Mutating a helical minibinder against an AraC-type DNA-binding protein

The binder covers a largely helical surface in the C-terminal half of an AraC-type DNA-binding protein from Belliella, where hydrophobic side chains lie among lysines and arginines. The target sequence may be just one domain of the protein.

Target: MKETDLDDISKYIIDQELYKNPDLDSWLLAQKLEMEEEELLVAIKNKTGKPFKQVINEIRVKRLVRNLDKTILFQKPGYYYKLSGFKSRTPFERMFKKETGMTLSEYIRKLKSINQKIKY

Starting binder, 83 residues: SEQRKEIARLVNEIIDMVYEEMKQVENDKYVGNFNPEMIKLFEIVEKAKSEEELIRGLKELKAELKALAERVKALEAAEAAAQ

Here is the predicted structure of the unmutated complex.
């Protein structure tokens, strides 16, 4: 796999919104890219030093962060990890903290605390 | 109070500026990063012991965000001119 192919792979995942599919795995992505699955996994590991799932989860969180807005305080529990393509909250919160320095739950709590302080 | 109203305006302006910055951090990439200025906002609000201290900190952060936005615009203009 060429280095430029990895950047194209990430662009493809983002443009096609494949990251939102919680069932996305290396086999499905390889089929869409018309590659052998092993070639895809080796290319990703060689370029990033990371397993496939970690690379996809990083994309999921980074895309979610780019799209955050003030409506975050009005969404139901679990809305964001499901929207981002995670199947469960714990791995989502761990990845969110890795990318941002805090869990989404901590972020929401801090925003609510600010609202309480400025209401008076 | 007028101080409470000013604090609310400053906080809302800062949050708007941070979210706008988050949308533009990596214009040629499709992945965003969480803005460290949001973390600074949380710290200012949590640490301030008076409304005066809070207003001062918020104005300072707003000025930092404005300066950052202006610097990004200047860099983008320089790149366009070099093309």
């Amino acid at each position: 796999m060429k280095e430029t192919d990895l950047d194209d792979i990430s662009k493809y995942i983002i443009d096609q919104e494949l990251y939102k599919n919680p069932d996305l795995d290396s086999w499905l992505l390889a089929q869409k890219l018309e590659m052998e699955e092993e070639e895809l996994l080796v290319a990703i590991k060689n370029k990033t030093g990371k397993p496939f799932k970690q690379v996809i989860n990083e994309i999921r969180v980074k895309r979610l962060v780019r799209n955050l807005d003030k409506t975050i305080l009005f969404q139901k529990p679990g809305y964001y990890y499901k929207l981002s393509g995670f199947k469960s909250r714990t791995p989502f919160e761990r990845m969110f903290k890795k990318e941002t320095g805090m869990t989404l739950s901590e972020y929401i709590r801090k925003l609510k605390s600010i609202n309480q302080k400025i209401k008076y | 109070s007028e101080q409470r109203k000013e604090i609310a305006r400053l906080v809302n302006e800062i949050i708007d500026m941070v979210y706008e910055e988050m949308k533009q951090v990596e214009n040629d990439k499709y992945v965003g990063n969480f803005n460290p200025e949001m973390i600074k906002l949380f710290e200012i609000v949590e640490k301030a012991k008076s409304e005066e201290e809070l207003i001062r900190g918020l104005k300072e952060l707003k000025a930092e965000l404005k300066a950052l936005a202006e610097r990004v615009k200047a860099l983008e203009a320089a790149e366009a001119a070099a093309q």

Every structure and binding effect here comes from computation, not measurement. Below, residues numbered under 50 are the binder's and those over 60 are the target's. At the start, binder helix 1 runs from the target's tail (I118, Y120) past its L68–K70 stretch to V65 and R66, while helix 2 lies across T100, Y107 and I114. Each round mutates the running best, initially this starting design.

Round 1. The R4S, V31I, V45A variant is predicted to engage the target far less strongly than the running best does, and is dropped. In helix 1, R4 hydrogen-bonds to the backbone of target K117 and I118 and rests against I118 and Y120; serine hardly reaches the tail. In helix 2, A45 gives up valine's packing on K117, while I31 gains packing on K62. Shortening two side chains near the tail plausibly outweighs that gain.

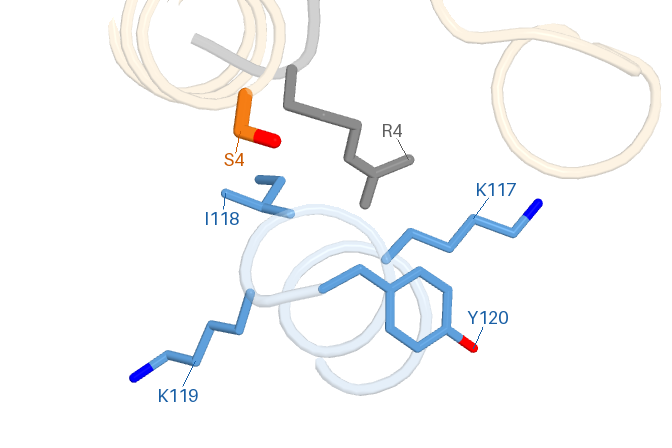
R4S beside target K117, I118 and Y120, with the old side chain gray, the new one orange and target residues blue. Throughout, dashed lines are the polar contacts of just the one model drawn; only those that persist from model to model count as bonds in the text.

Round 2. After Y19F, N35F and I39M, the binder shows a predicted gain in affinity and becomes the running best. F19 loses the hydroxyl that bonded to target Y107 but still covers L68, D69 and K70. Where N35 had no lasting contact, F35 settles against V65, F96, T100 and Y107, as neighboring F34 leaves V65 and T100. M39 reaches G101 and M102, and D28 gains salt bridges to R63 and R66. Filling a hydrophobic patch is an attractive explanation, though no mutation is tested alone.

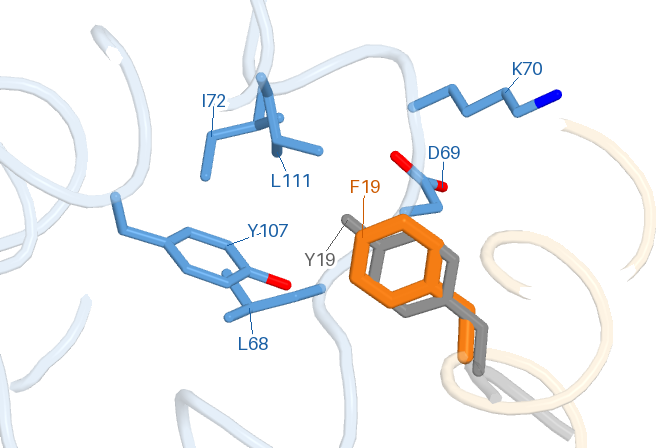
Y19F with target L68, D69, K70 and Y107.

Round 3. Note on A8N, N27Y and D28Y: predicted binding goes down, so the running best stands. N8 shifts from target I118 to Y120, and Y27, in the loop, finds no stable partner. Y28 leans on K62 but cannot make aspartate's salt bridges to R63 and R66. Removing an acid from this basic patch is the likeliest cost.

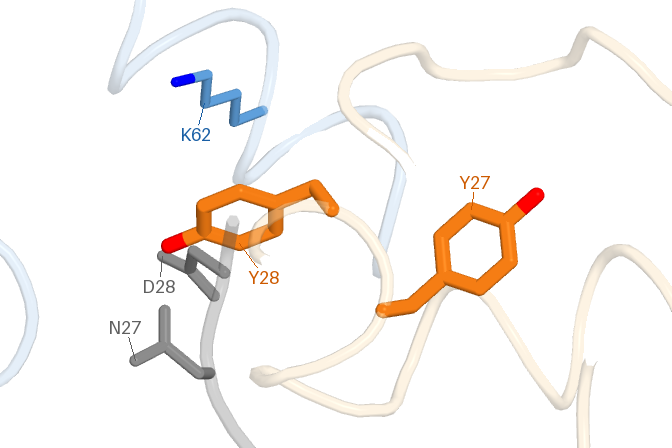
D28Y and N27Y near target K62, with the old binder laid onto the new pose.

Round 4. For the binder carrying I7M, F35W and F42S, the modelled association is disfavored relative to the running best, which stays. M7 only grazes target I118, as isoleucine did, and W35 adds L68 to the ring's partners. F42, in helix 2, spans M102, Y107, K110, L111 and I114, whereas serine merely brushes K110 and I114. That lost hydrophobic cover probably dominates.

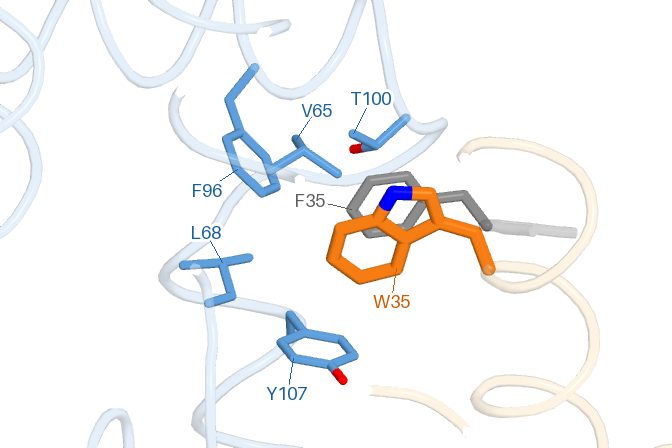
F35W among target V65, L68, F96, T100 and Y107.

Round 5. In the presence of M39Y, predicted binding appears essentially unaffected, and methionine stays. Tyrosine lies along target T100, G101 and M102 and hydrogen-bonds to their backbone, where methionine only packed against G101 and M102. The new bonds may just replace ones the backbone makes with water.

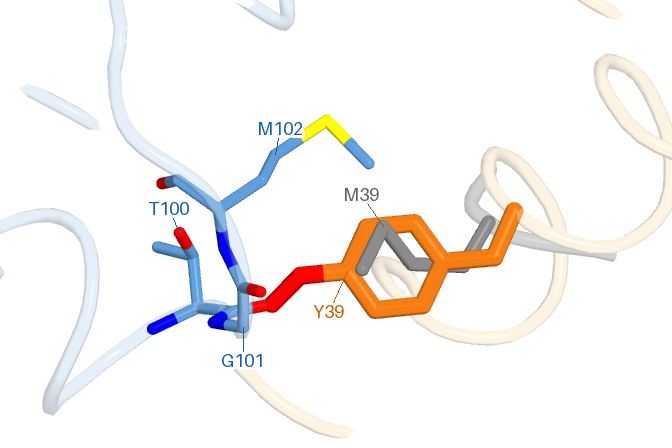
M39Y with target T100, G101 and M102.

Round 6. The K5E, A8E, M39L variant is expected to engage the target about as strongly as the running best, and is not kept. E5 loses lysine's contact with target Y120, E8 meets I118 as alanine did, and L39 holds M102 without G101. These peripheral contacts seem to matter little.

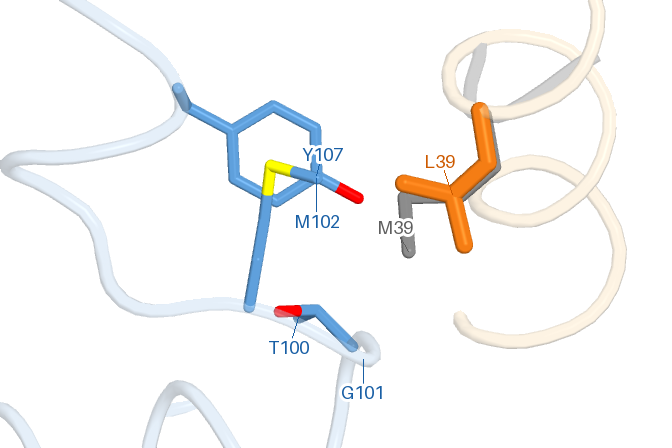
M39L near target T100, G101, M102 and Y107.

Round 7. After V11R and V25Q, the binder shows a predicted loss in affinity, and both are discarded. Position 25, in the loop, bonds to target R66 through its backbone with either side chain. V11 rests on I118; arginine extends to I114 and adds hydrogen bonds to N115 and the backbone of I114 and I118. These contacts do not explain the loss, though partly burying a positive charge near a lysine-rich tail could be costly.

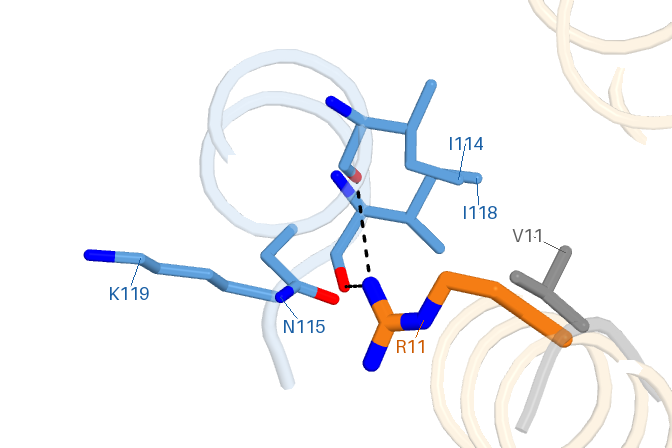
V11R with target I114, N115 and I118.

Round 8. Note on M38Y: predicted binding stays put, as does the running best. Both residues pack against target Y107 from helix 2, and tyrosine adds a hydrogen bond to it. Meanwhile F19 loses K70, F35 loses Y107 and F42 loses M102, so the ring may gain its bond at its neighbors' expense.

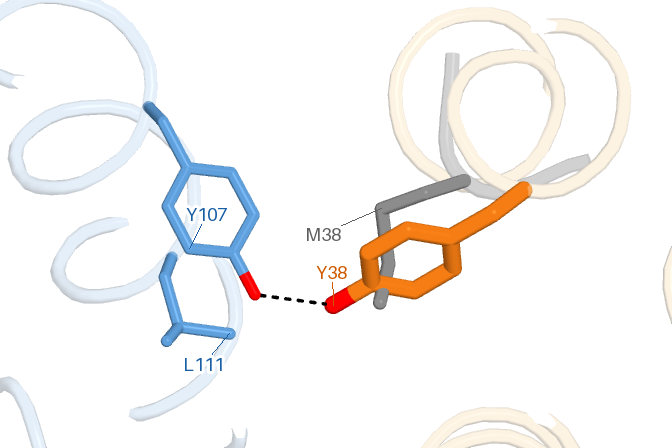
M38Y beside target Y107 and L111.

Round 9. For the binder carrying D16E and M39T, the computed association is on par with the running best, and neither is adopted. The longer acid in helix 1 preserves the salt bridge to target K70. Threonine lets go of G101 but still touches M102, suggesting that position 39 needs little bulk.

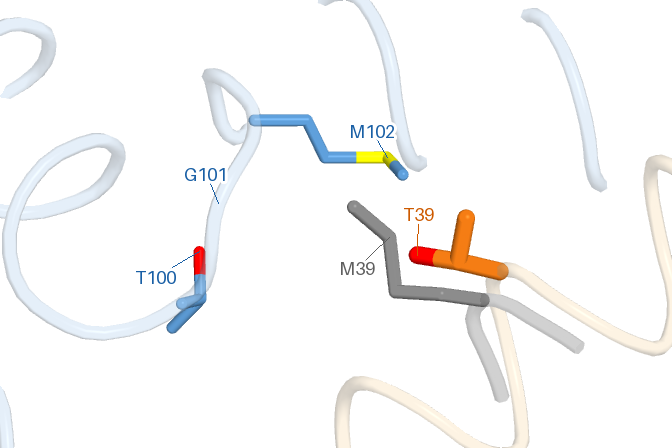
M39T with target T100, G101 and M102.

Round 10. In the presence of D16S, F19M and F35R, predicted binding appears greatly diminished, and the variant is set aside. S16 forfeits the salt bridge to target K70. M19 keeps D69 but loses L68 and K70. R35 retains only T100, putting a charge where a ring met V65, F96 and Y107. Both helices lose contacts together, so the cost cannot be apportioned.

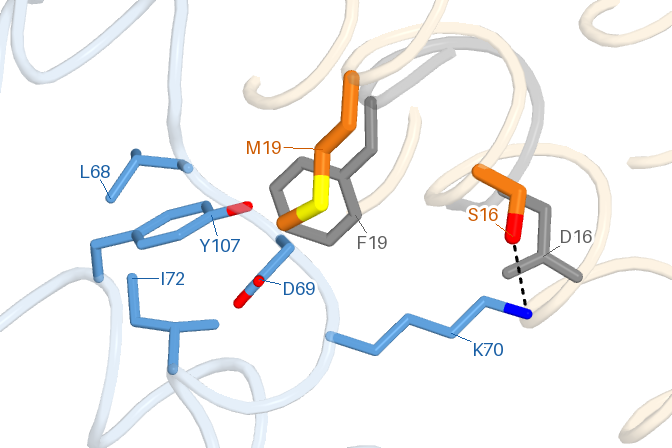
F19M and D16S with target L68, D69, K70 and Y107.

Round 11. The F35V, M39I, F42Y variant is predicted to engage the target about as strongly as the running best, which is retained. V35 keeps target T100 and Y107 but not V65 or F96, and I39 keeps M102. Y42 leaves M102, Y107 and L111 to lie along K110, S113 and I114, while M38 picks up L111 and E46 switches its salt bridge from K110 to K117. Repacking may compensate, and phenylalanine is evidently not obligatory at 35 or 42.

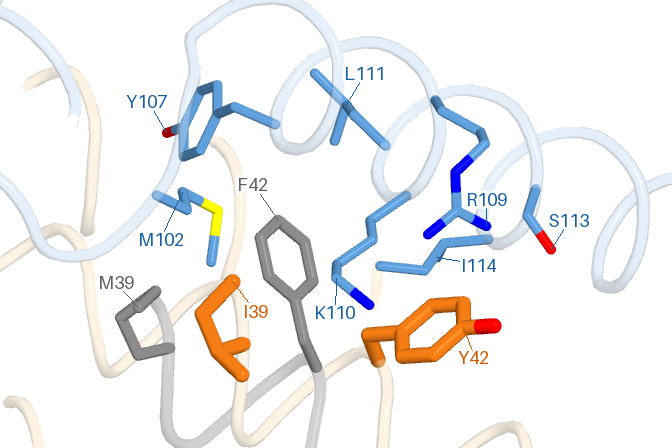
F42Y and M39I with target M102, Y107, K110, S113 and I114.

Round 12. After K23R, E26K and M39L, the binder shows predicted parity in affinity, and nothing carries forward. R23 bonds to target R66 through its backbone, where lysine made only glancing contact. Position 26 skims R66 with either charge, and L39 again holds M102. The side chains at 23 and 26 appear to contribute little.

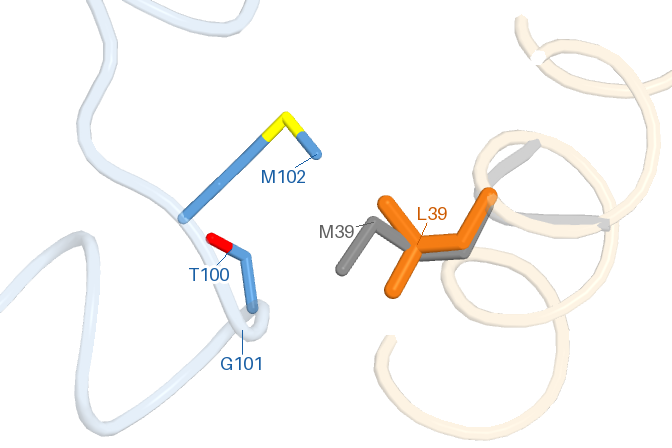
M39L beside target T100, G101 and M102.

Round 13. Note on R4H: predicted binding holds level, so arginine stays. In the running best, R4 only grazes target Y120. Histidine packs against I118 and Y120 and bonds to the I118 backbone, to no clear benefit. The tail may offer this design little, which cautions against blaming round 1 on R4S alone.

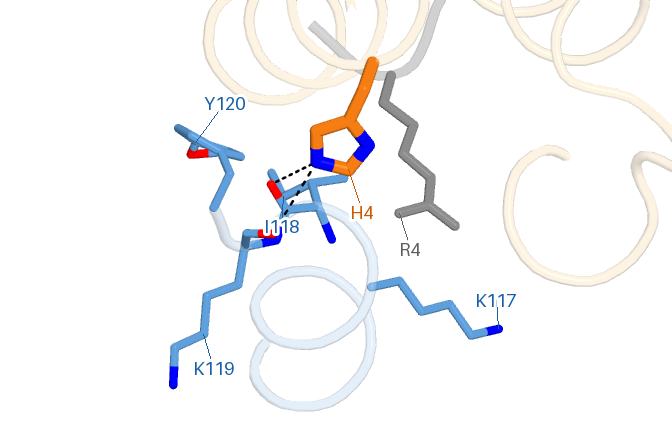
R4H with target K117, I118 and Y120.

Round 14. For the binder carrying V25A and F42I, the modelled association is disfavored, and the running best stands. A25 preserves the backbone bond to target R66. I42 keeps Y107, K110 and I114 but loses M102 and L111, although M38 takes up L111. A branched side chain may cover this surface less well than a ring. However, round 7 also replaced V25 and also lost ground, so that valine may matter.

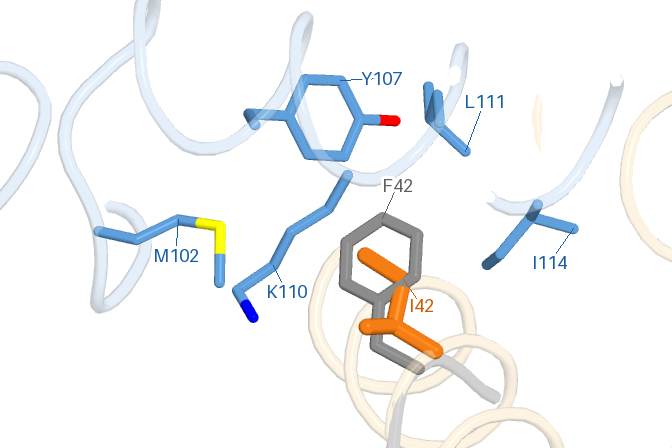
F42I among target M102, Y107, K110, L111 and I114.

Round 15. In the presence of K5A, N27D and E46K, predicted binding appears little changed, and none is kept. A5 leaves target Y120, which R4 now contacts, and D27 remains on the fringe of R66. The charge reversal at 46 removes the salt bridge to K110, suggesting that this pair, at the edge of the interface, is dispensable.

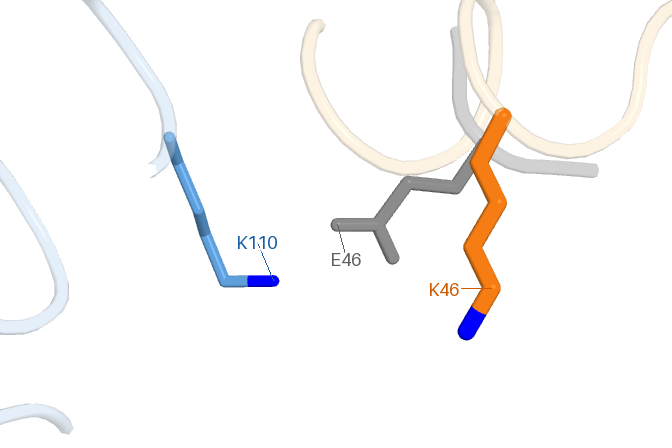
E46K near target K110.

Round 16. The D16E, K23Q variant is expected to engage the target about as strongly as the running best, and is passed over. E16 again pairs with target K70, now with some packing too, and Q23 brushes R66 as lysine did. Either acid seems to serve at 16.

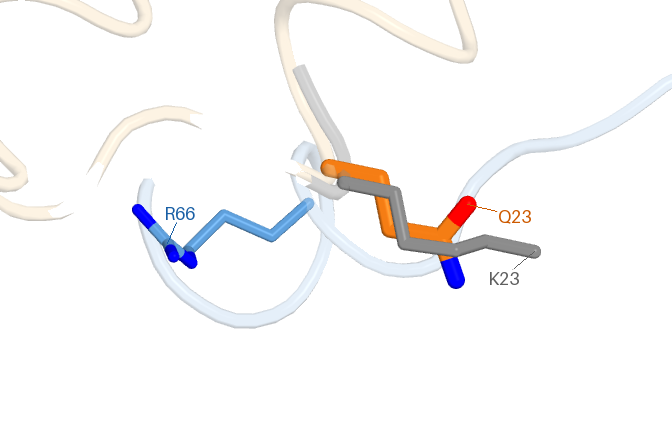
K23Q near target R66.

Round 17. After M22Q, the binder shows a predicted gain in affinity and becomes the running best. Near the end of helix 1, methionine packed against target V65; glutamine instead hydrogen-bonds to that residue's backbone, and M38 gains L111. This mutation stands alone and earns the credit, perhaps because an amide of similar length suits a spot with accessible backbone.

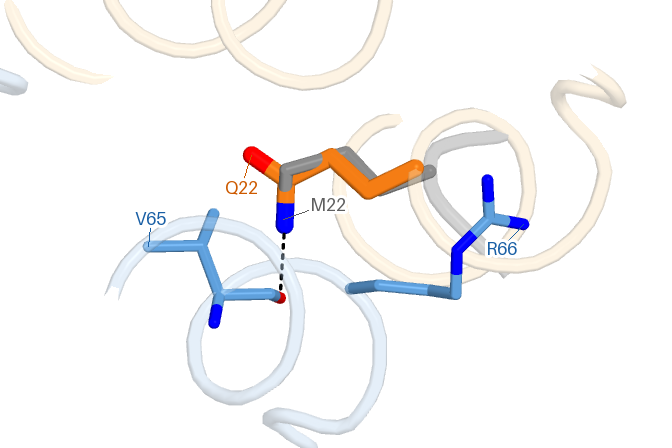
M22Q with target V65 and R66.

Round 18. Note on K23G and F42R: predicted binding goes down sharply, and both are rejected. Beforehand, the K23 backbone bonds to target R66 and F42 covers the patch around Y107, L111 and I114. The variant cannot be placed reliably, so its contacts are unknown. Arginine would bring charge onto that patch beside K110, and glycine may loosen helix 1.

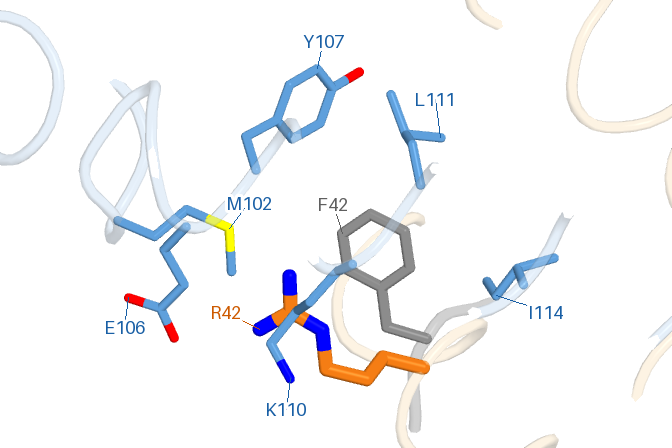
F42R with target M102, Y107, K110, L111 and I114, the variant laid onto the earlier design's pose.

Round 19. For the binder carrying G32L and K47N, the computed association is favored over the running best, and both carry forward. G32 had no persistent contact, whereas leucine reaches from helix 2 to target K62, V65 and E99. Position 47 stays off the interface, so L32, which also suits a helix better than glycine, is the likelier cause. Q22 now packs against V65 and loses its hydrogen bond, so that bond seems not to be essential.

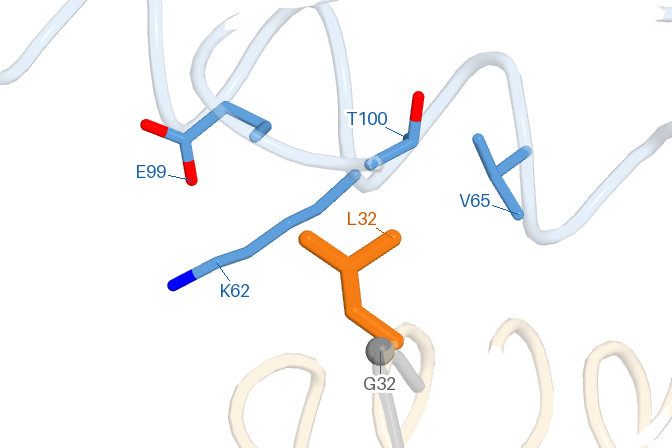
G32L with target K62, V65, E99 and T100.

The overall best carries Y19F, M22Q, G32L, N35F, I39M and K47N. It is predicted to bind far better than the start, with a confidently modelled interface.

Final binder: SEQRKEIARLVNEIIDMVFEEQKQVENDKYVLNFFPEMMKLFEIVENAKSEEELIRGLKELKAELKALAERVKALEAAEAAAQ

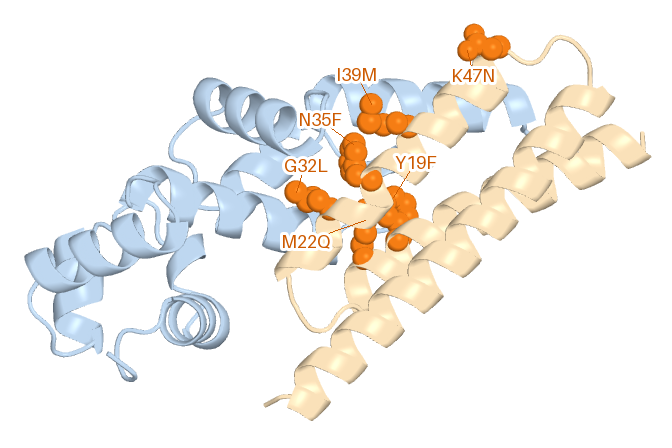
The final complex, with the target pale blue, the binder pale orange and side chains that differ from the start as orange spheres.

On this target, the predictions favor broad hydrophobic cover from helix 2: an aromatic ring at 42 beside target K110 and I114, a nonpolar residue at 35 against T100 and Y107, and leucine at 32 against V65. On helix 1 they favor phenylalanine at 19 over L68–K70, glutamine at 22 beside V65, and keeping valine at 11 against I118. Acids at 16 and 28 complement target K70 and the R63/R66 pair. Position 39 accepts varied side chains, and the salt bridge from 46 appears optional.

Most of these preferences are inferred from grouped mutations. With that caveat, the predictions argue against arginine at 11, 35 or 42, shrinking 42, and removing the acids at 16 and 28. Extra hydrogen bonds from 4, 38 or 39 bring no predicted gain.